# Mutating a minibinder against a PilZ domain protein

The target is a PilZ domain protein from Aneurinibacillus.

Target sequence: MQYKRQEGFRLAFPDGLAGTFRILRLEEKNVNSREGDALIHDISPKGAKFSTALDLPLYRGELEVSLHFTLYHEPFDIRGILKWQQEKMGRQVYGMTFLADSYRESELLSELKEYHKEHRQGDK

Starting binder sequence: SAEELLRAFEREFERAAREAGTEAARERRRRAGRPPRALTPADEARLAAFFRFLGPTPEGIAAGIDPALFLFVPESSARVREVLLETLRELLQ

Folding the sequences together gives this model.
Amino acid sequence: MQYKRQEGFRLAFPDGLAGTFRILRLEEKNVNSREGDALIHDISPKGAKFSTALDLPLYRGELEVSLHFTLYHEPFDIRGILKWQQEKMGRQVYGMTFLADSYRESELLSELKEYHKEHRQGDK
Amino acid sequence: SAEELLRAFEREFERAAREAGTEAARERRRRAGRPPRALTPADEARLAAFFRFLGPTPEGIAAGIDPALFLFVPESSARVREVLLETLRELLQ
């Protein structure tokens, strides 16, 4: 059976979800940077889009980061690889694909669905 | 130590600047259609911000100084060095 890759479930945050990120590795070099502020624009079970003021050097090669955020009660700290970069309004927007061994996908999906339910109906 | 980190900075910067000025590096930029451009205050701010973000460690210095970051005219190398060194000195206080 052939499907076009589906986006799957993706929760958007119109005003952004506050989080943080840290560079863990640039190519083969472990970096262990300071924490940077991240504004998360959307999260799916397998990735996220976030923005920051920092211009990260994706042109140098593979850049692994950790992304930290809380939807409800438990914080998530998920490792991933930055896949693309786009400048918008003086900020840098990054697409991130999560590393499967750094988090529990079913737990993330469950919290995303609960967050969506709590923030959708009744309040417009 | 602070002294060791400053010496590491000097070594890494000299290496990256030298490599960025090689004929091979200039040829790669020419083939990519990316001529050297002037350094702007916005470029200085971005370089300082990223370097500061990496932190004052041997790993941060090595990751922050790369020949590919020298996309500017050769005359800008002294200013790039000054911006990054001042950033490192601030972090070491």

Every structure and effect described here is a computed prediction rather than a measurement.

## F50T

Replacing Phe50 in the binder's third helix with threonine has a negative predicted effect relative to the starting design, which serves as the reference until a mutant improves on it. The phenylalanine rests against target Ile23, Leu56 and Pro57, whereas threonine meets target Leu54 in a shifted pose. Binder Phe53 also loses target Phe21, Ile23 and Ser33. New contacts, including a salt bridge from binder Arg34 to target Asp55, do not compensate. The large ring probably holds the helix in place on this hydrophobic patch.

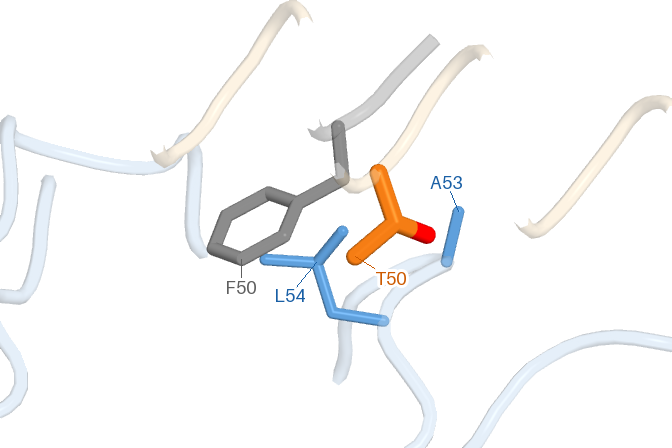
F50T near target Ala53 and Leu54, with the old binder laid onto the new pose, the old side chain in gray, the new one in orange and target residues in blue. In every panel, a dashed line is a polar contact in that particular model; the text goes by what most predictions agree on, which may be fewer bonds.

## L54A

The predicted effect of L54A, also in helix 3, is negative. Binder Leu54 grazes target Ile23, Val31, Asn32 and Ser33, and alanine keeps only a light touch on Ser33. Even loose contacts may be worth having when they cover nonpolar side chains.

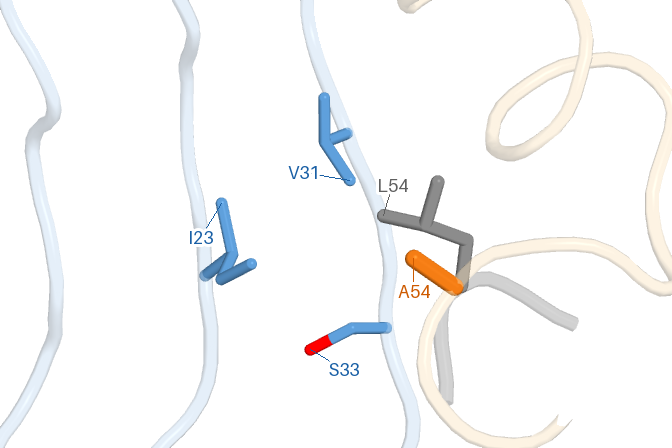
L54A with target Ile23, Val31 and Ser33.

## L69K

L69K, in helix 4, has a strongly negative predicted effect. Binder Leu69 makes no stable contact with the target, yet the lysine mutant cannot be placed with confidence. Lost contacts do not explain this, though a charge here might disturb the binder's own packing.

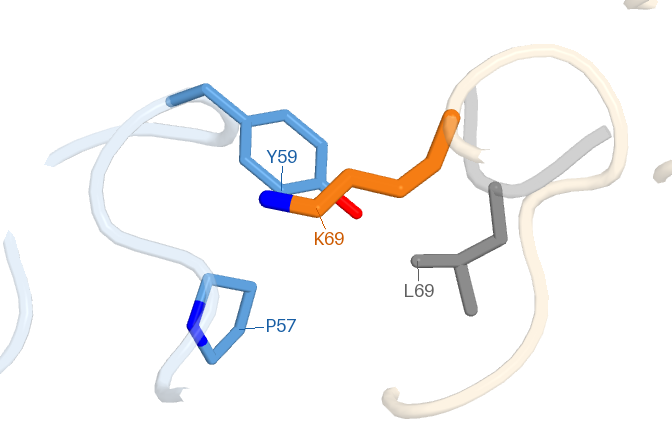
L69K overlaid on the reference pose, with target Pro57 and Tyr59.

## A49P

With proline in place of binder Ala49, the predicted effect is strongly negative. The alanine only brushes target Leu54, but the mutant has no reliable binding pose. Proline lacks the amide hydrogen needed for helical hydrogen bonding, so it may distort helix 3 right beside Phe50.

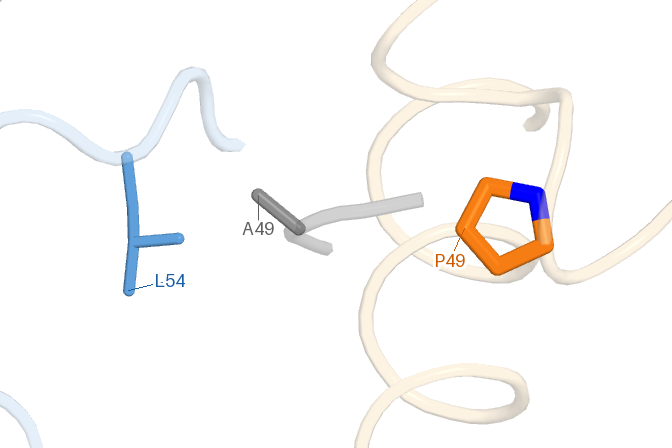
A49P overlaid on the reference pose, with target Leu54.

## R46L

R46L also gives a strongly negative predicted effect. Binder Arg46, in helix 3, makes only slight contact with target Asp55, and with leucine the placement of the binder becomes uncertain. A positive charge near the aspartate may help even without a salt bridge, and leucine cannot supply one.

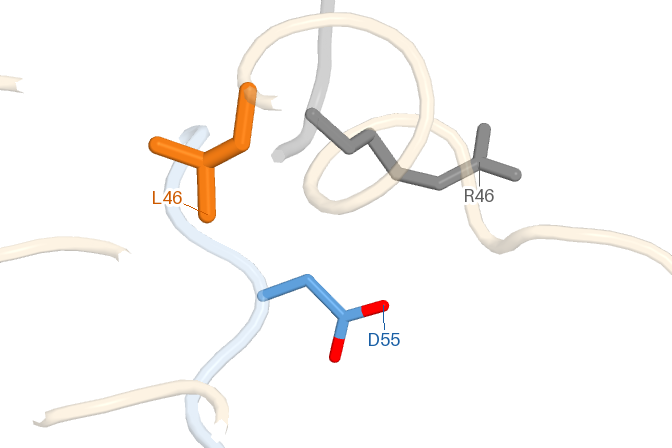
R46L overlaid on the reference pose, with target Asp55.

## L54Q

For glutamine at binder position 54, the predicted effect is strongly negative. No dependable pose emerges to replace the one in which leucine skims target Ile23 and the loop from Val31 to Ser33. Since glutamine fares worse than alanine, a polar amide in this partly hydrophobic setting seems to cost more than simply shortening the side chain.

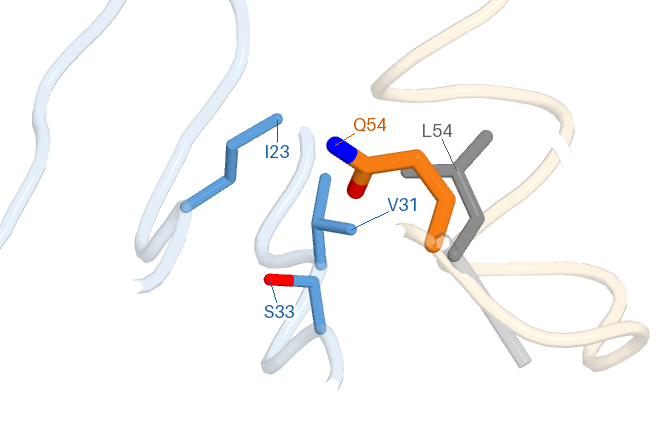
L54Q overlaid on the reference pose, with target Ile23, Val31 and Ser33.

## L69F

The predicted effect of L69F is positive, and this mutant becomes the reference. Like leucine, binder Phe69 has no lasting contact with the target. Elsewhere, binder Arg52 gains a backbone hydrogen bond to target Arg34, while binder Arg15 approaches the similarly charged target Lys29. The benefit is presumably indirect. Taken with L69K, it suggests that a large hydrophobic residue here supports the binder's shape.

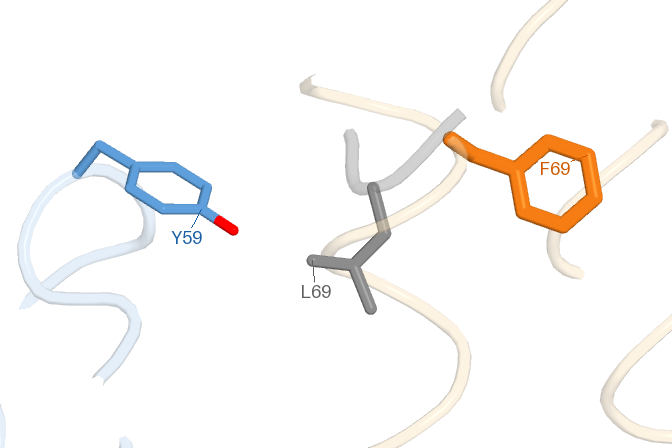
L69F with target Tyr59.

## R52S

Changing binder Arg52, in helix 3, to serine is neutral in the prediction, so the L69F reference stands. The backbone hydrogen bond to target Arg34 gives way to a faint contact, and binder Arg15 is no longer close to target Lys29. Either the hydrogen bond contributes little, or relief of charge repulsion offsets its loss.

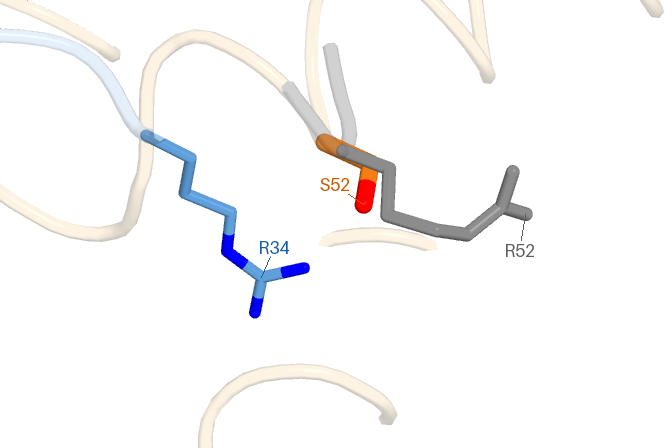
R52S with target Arg34.

## F50M

F50M has a negative predicted effect. Methionine lies against target Asp55 instead of Ile23, Leu56 and Pro57, and the pose moves. Binder Phe53 and Gly55 gain backbone hydrogen bonds to target Arg34, but binder Asp66 loses its salt bridge to target Arg60. Both threonine and methionine leave the original patch, which suggests that it needs the broad, rigid shape of a ring as well as hydrophobicity.

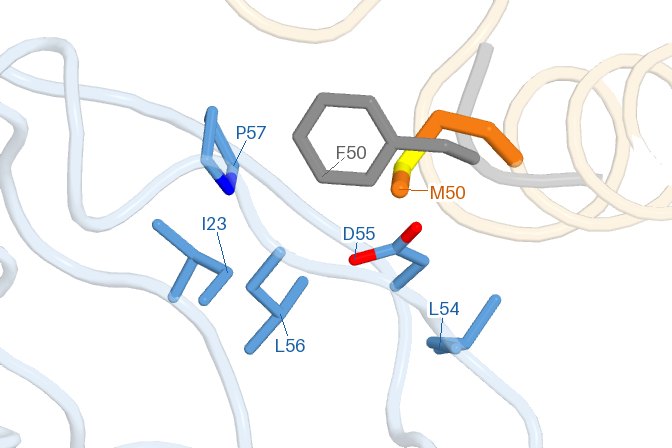
F50M with target Ile23, Leu54, Asp55, Leu56 and Pro57.

## R52I

Isoleucine at binder position 52 produces a strongly negative predicted effect. Where the reference has a backbone hydrogen bond to target Arg34, the mutant has no trustworthy pose at all. Serine gives up that bond without harm, so the likelier problem is isoleucine itself, a branched, nonpolar residue next to a charged target loop.

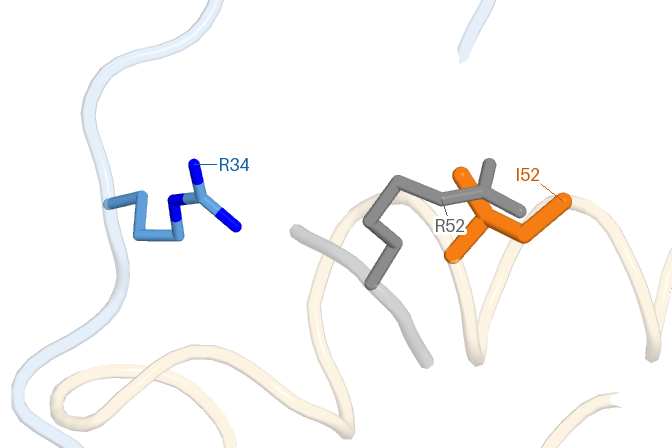
R52I overlaid on the reference pose, with target Arg34.

## R52N

The predicted effect of R52N is neutral, and the mutation is not kept. Asparagine preserves the backbone hydrogen bond to target Arg34 and adds another hydrogen bond to the same residue. The extra bond brings no clear gain, perhaps because polar groups at a protein surface can bond to water about as well.

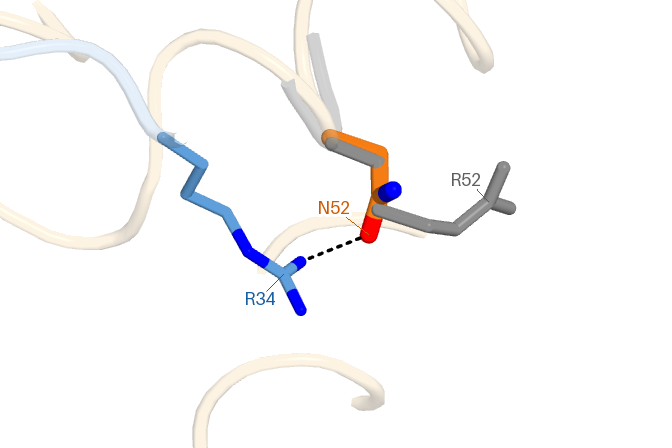
R52N with target Arg34.

## R52Y

For R52Y, the predicted effect is strongly negative. The arrangement in which binder Arg52 bonds to target Arg34 is not recovered with any confidence. Arginine, serine and asparagine are tolerated here, while isoleucine and tyrosine are not. The position appears to need a hydrophilic side chain, and a hydroxyl on a bulky ring does not suffice.

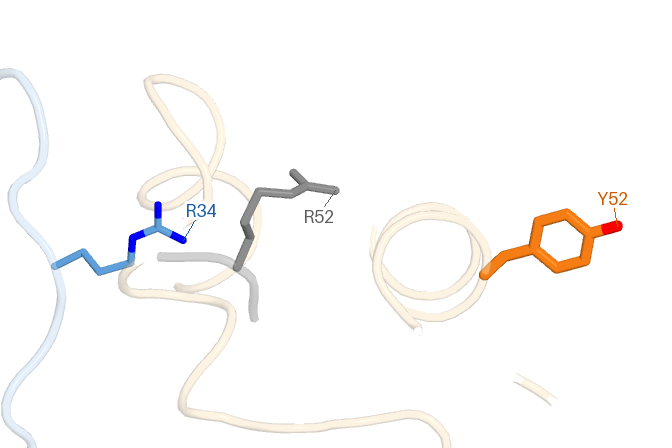
R52Y overlaid on the reference pose, with target Arg34.

## F53V

Exchanging binder Phe53 for valine has a strongly negative predicted effect. This helix 3 residue lies against target Phe21, Ile23, Leu54 and the stretch from Ser33 to Gly36, and its backbone forms a hydrogen bond with that of target Arg34. The mutant yields no convincing pose. Valine is hydrophobic but probably much too small to span this site.

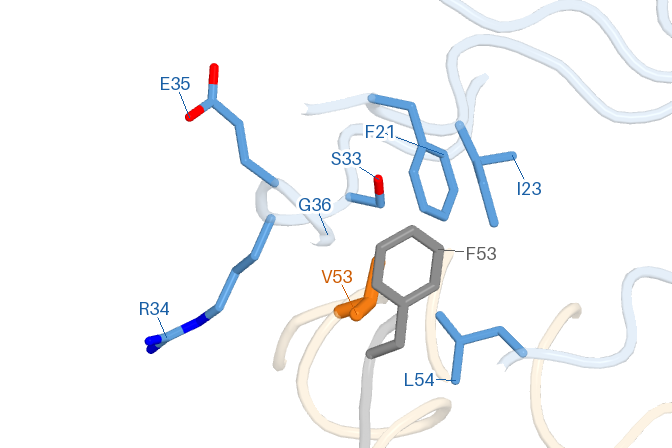
F53V with target Phe21, Ile23, Ser33, Arg34, Glu35, Gly36 and Leu54.

## G64V

G64V, in helix 4, is strongly negative in the prediction. Neither glycine nor valine makes a stable target contact. Binder Pro67 settles against target Tyr59 and binder Arg15 moves away from target Lys29, but neither change explains the loss. The binder's fold may have no room for a branched side chain here.

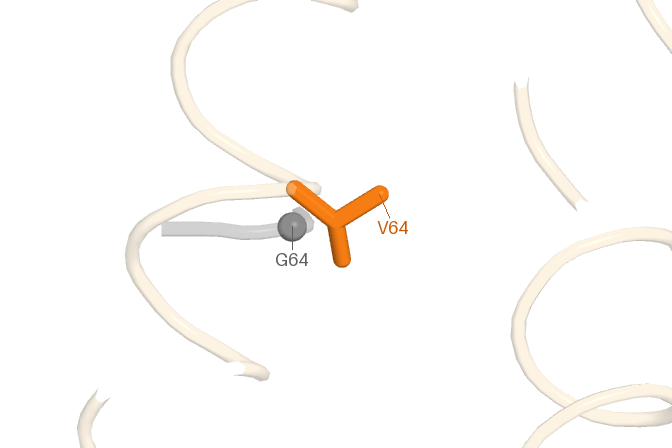
G64V, with no target residue near enough to be drawn.

## A49F

The predicted effect of phenylalanine at binder position 49 is strongly negative. The ring packs against target Leu54, which alanine only brushes, but binder Arg52 loses its backbone hydrogen bond to target Arg34. R52S suggests that this loss alone is not enough to account for the result. The added bulk may keep helix 3 from seating well, so more contact need not mean a better fit.

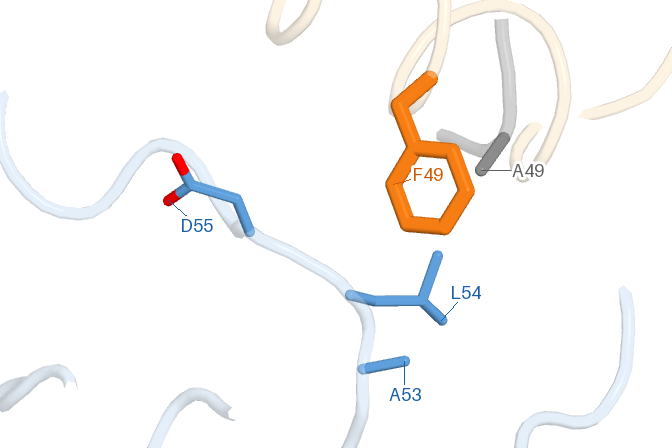
A49F with target Ala53, Leu54 and Asp55.

## P67D

P67D, in helix 4, has a positive predicted effect, making L69F+P67D the reference. Proline sits lightly against target Pro57 and Tyr59, whereas aspartate forms a hydrogen bond with Tyr59. Meanwhile, binder Asp66 trades its salt bridge with target Arg60 for one with target Lys29. The new hydrogen bond and an added negative charge near these basic residues are plausible sources of the gain, though removing proline may also ease the helix.

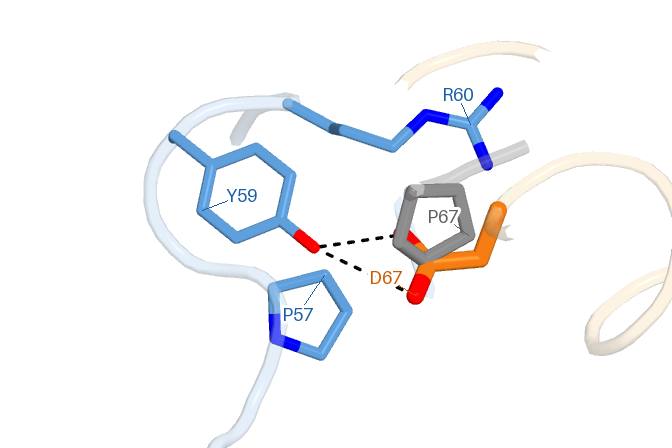
P67D with target Pro57, Tyr59 and Arg60.

## A63Q

With glutamine in place of binder Ala63, the predicted effect is positive, and the mutation joins the reference. Alanine, in helix 4, has only marginal contact with target Leu26, Val31 and Arg60. Glutamine packs against Val31 and forms a hydrogen bond with Arg60. Binder Asp67 also gains a salt bridge to target Arg60, while binder Asp66 loses the one to target Lys29. Glutamine likely suits this mixed surface because it combines a nonpolar stem with a polar tip.

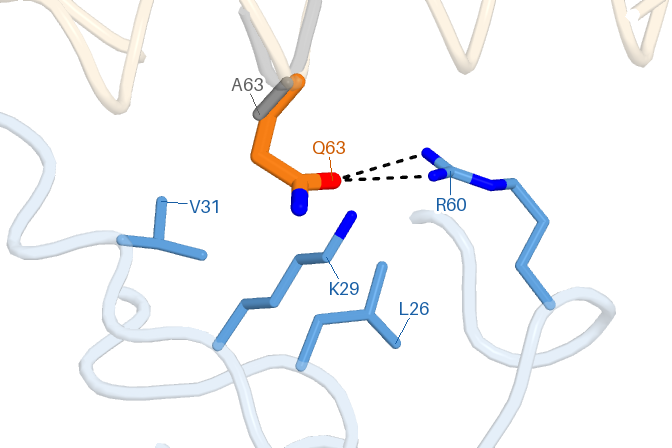
A63Q with target Leu26, Lys29, Val31 and Arg60.

## The resulting design

The best design is L69F+P67D+A63Q. Its interface is modelled with confidence, and the combined predicted effect relative to the starting binder is strongly positive.

Final binder sequence: SAEELLRAFEREFERAAREAGTEAARERRRRAGRPPRALTPADEARLAAFFRFLGPTPEGIAQGIDDAFFLFVPESSARVREVLLETLRELLQ

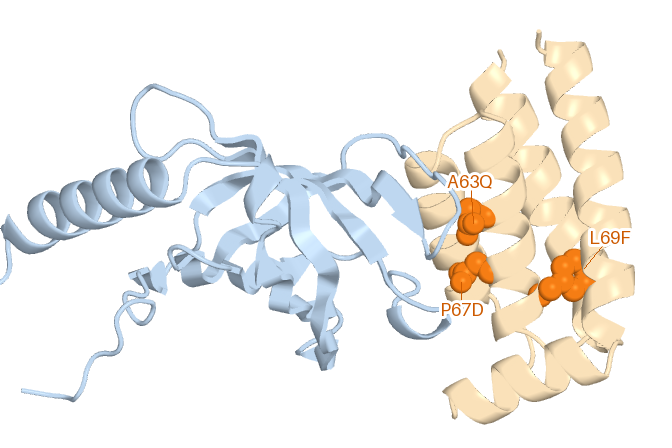
The whole final complex, with the target in pale blue, the binder in pale orange and the side chains that differ from the start as orange spheres.

## What this target wants from a binder

The predictions favor two aromatic anchors on binder helix 3. Phe53 covers target Phe21, Ile23, Leu54 and the Ser33 to Gly36 segment, while Phe50 rests on target Ile23 and Pro57. Around them, the binder does best with leucine at 54, a small alanine at 49, arginine at 46 near target Asp55, and a hydrophilic residue at 52 beside target Arg34.

On helix 4, the predictions favor polar partners for target Tyr59 and Arg60. Binder Asp67 forms a hydrogen bond with the tyrosine and a salt bridge with the arginine, and binder Gln63 bonds to the same arginine while covering target Val31. Binder Phe70, Leu71 and Arg34 also pack against target Tyr59, and binder Glu59 against target Asn30 and Val31, although no mutant tests their contributions. Two binder positions matter without stable target contact: 69 favors a large hydrophobic side chain, and 64 favors glycine over valine.

The binder changes that the predictions disfavor are nonaromatic replacements for either anchor, a shorter or polar residue at 54, proline or a large ring at 49, leucine at 46, bulky hydrophobic residues at 52, valine at 64 and lysine at 69.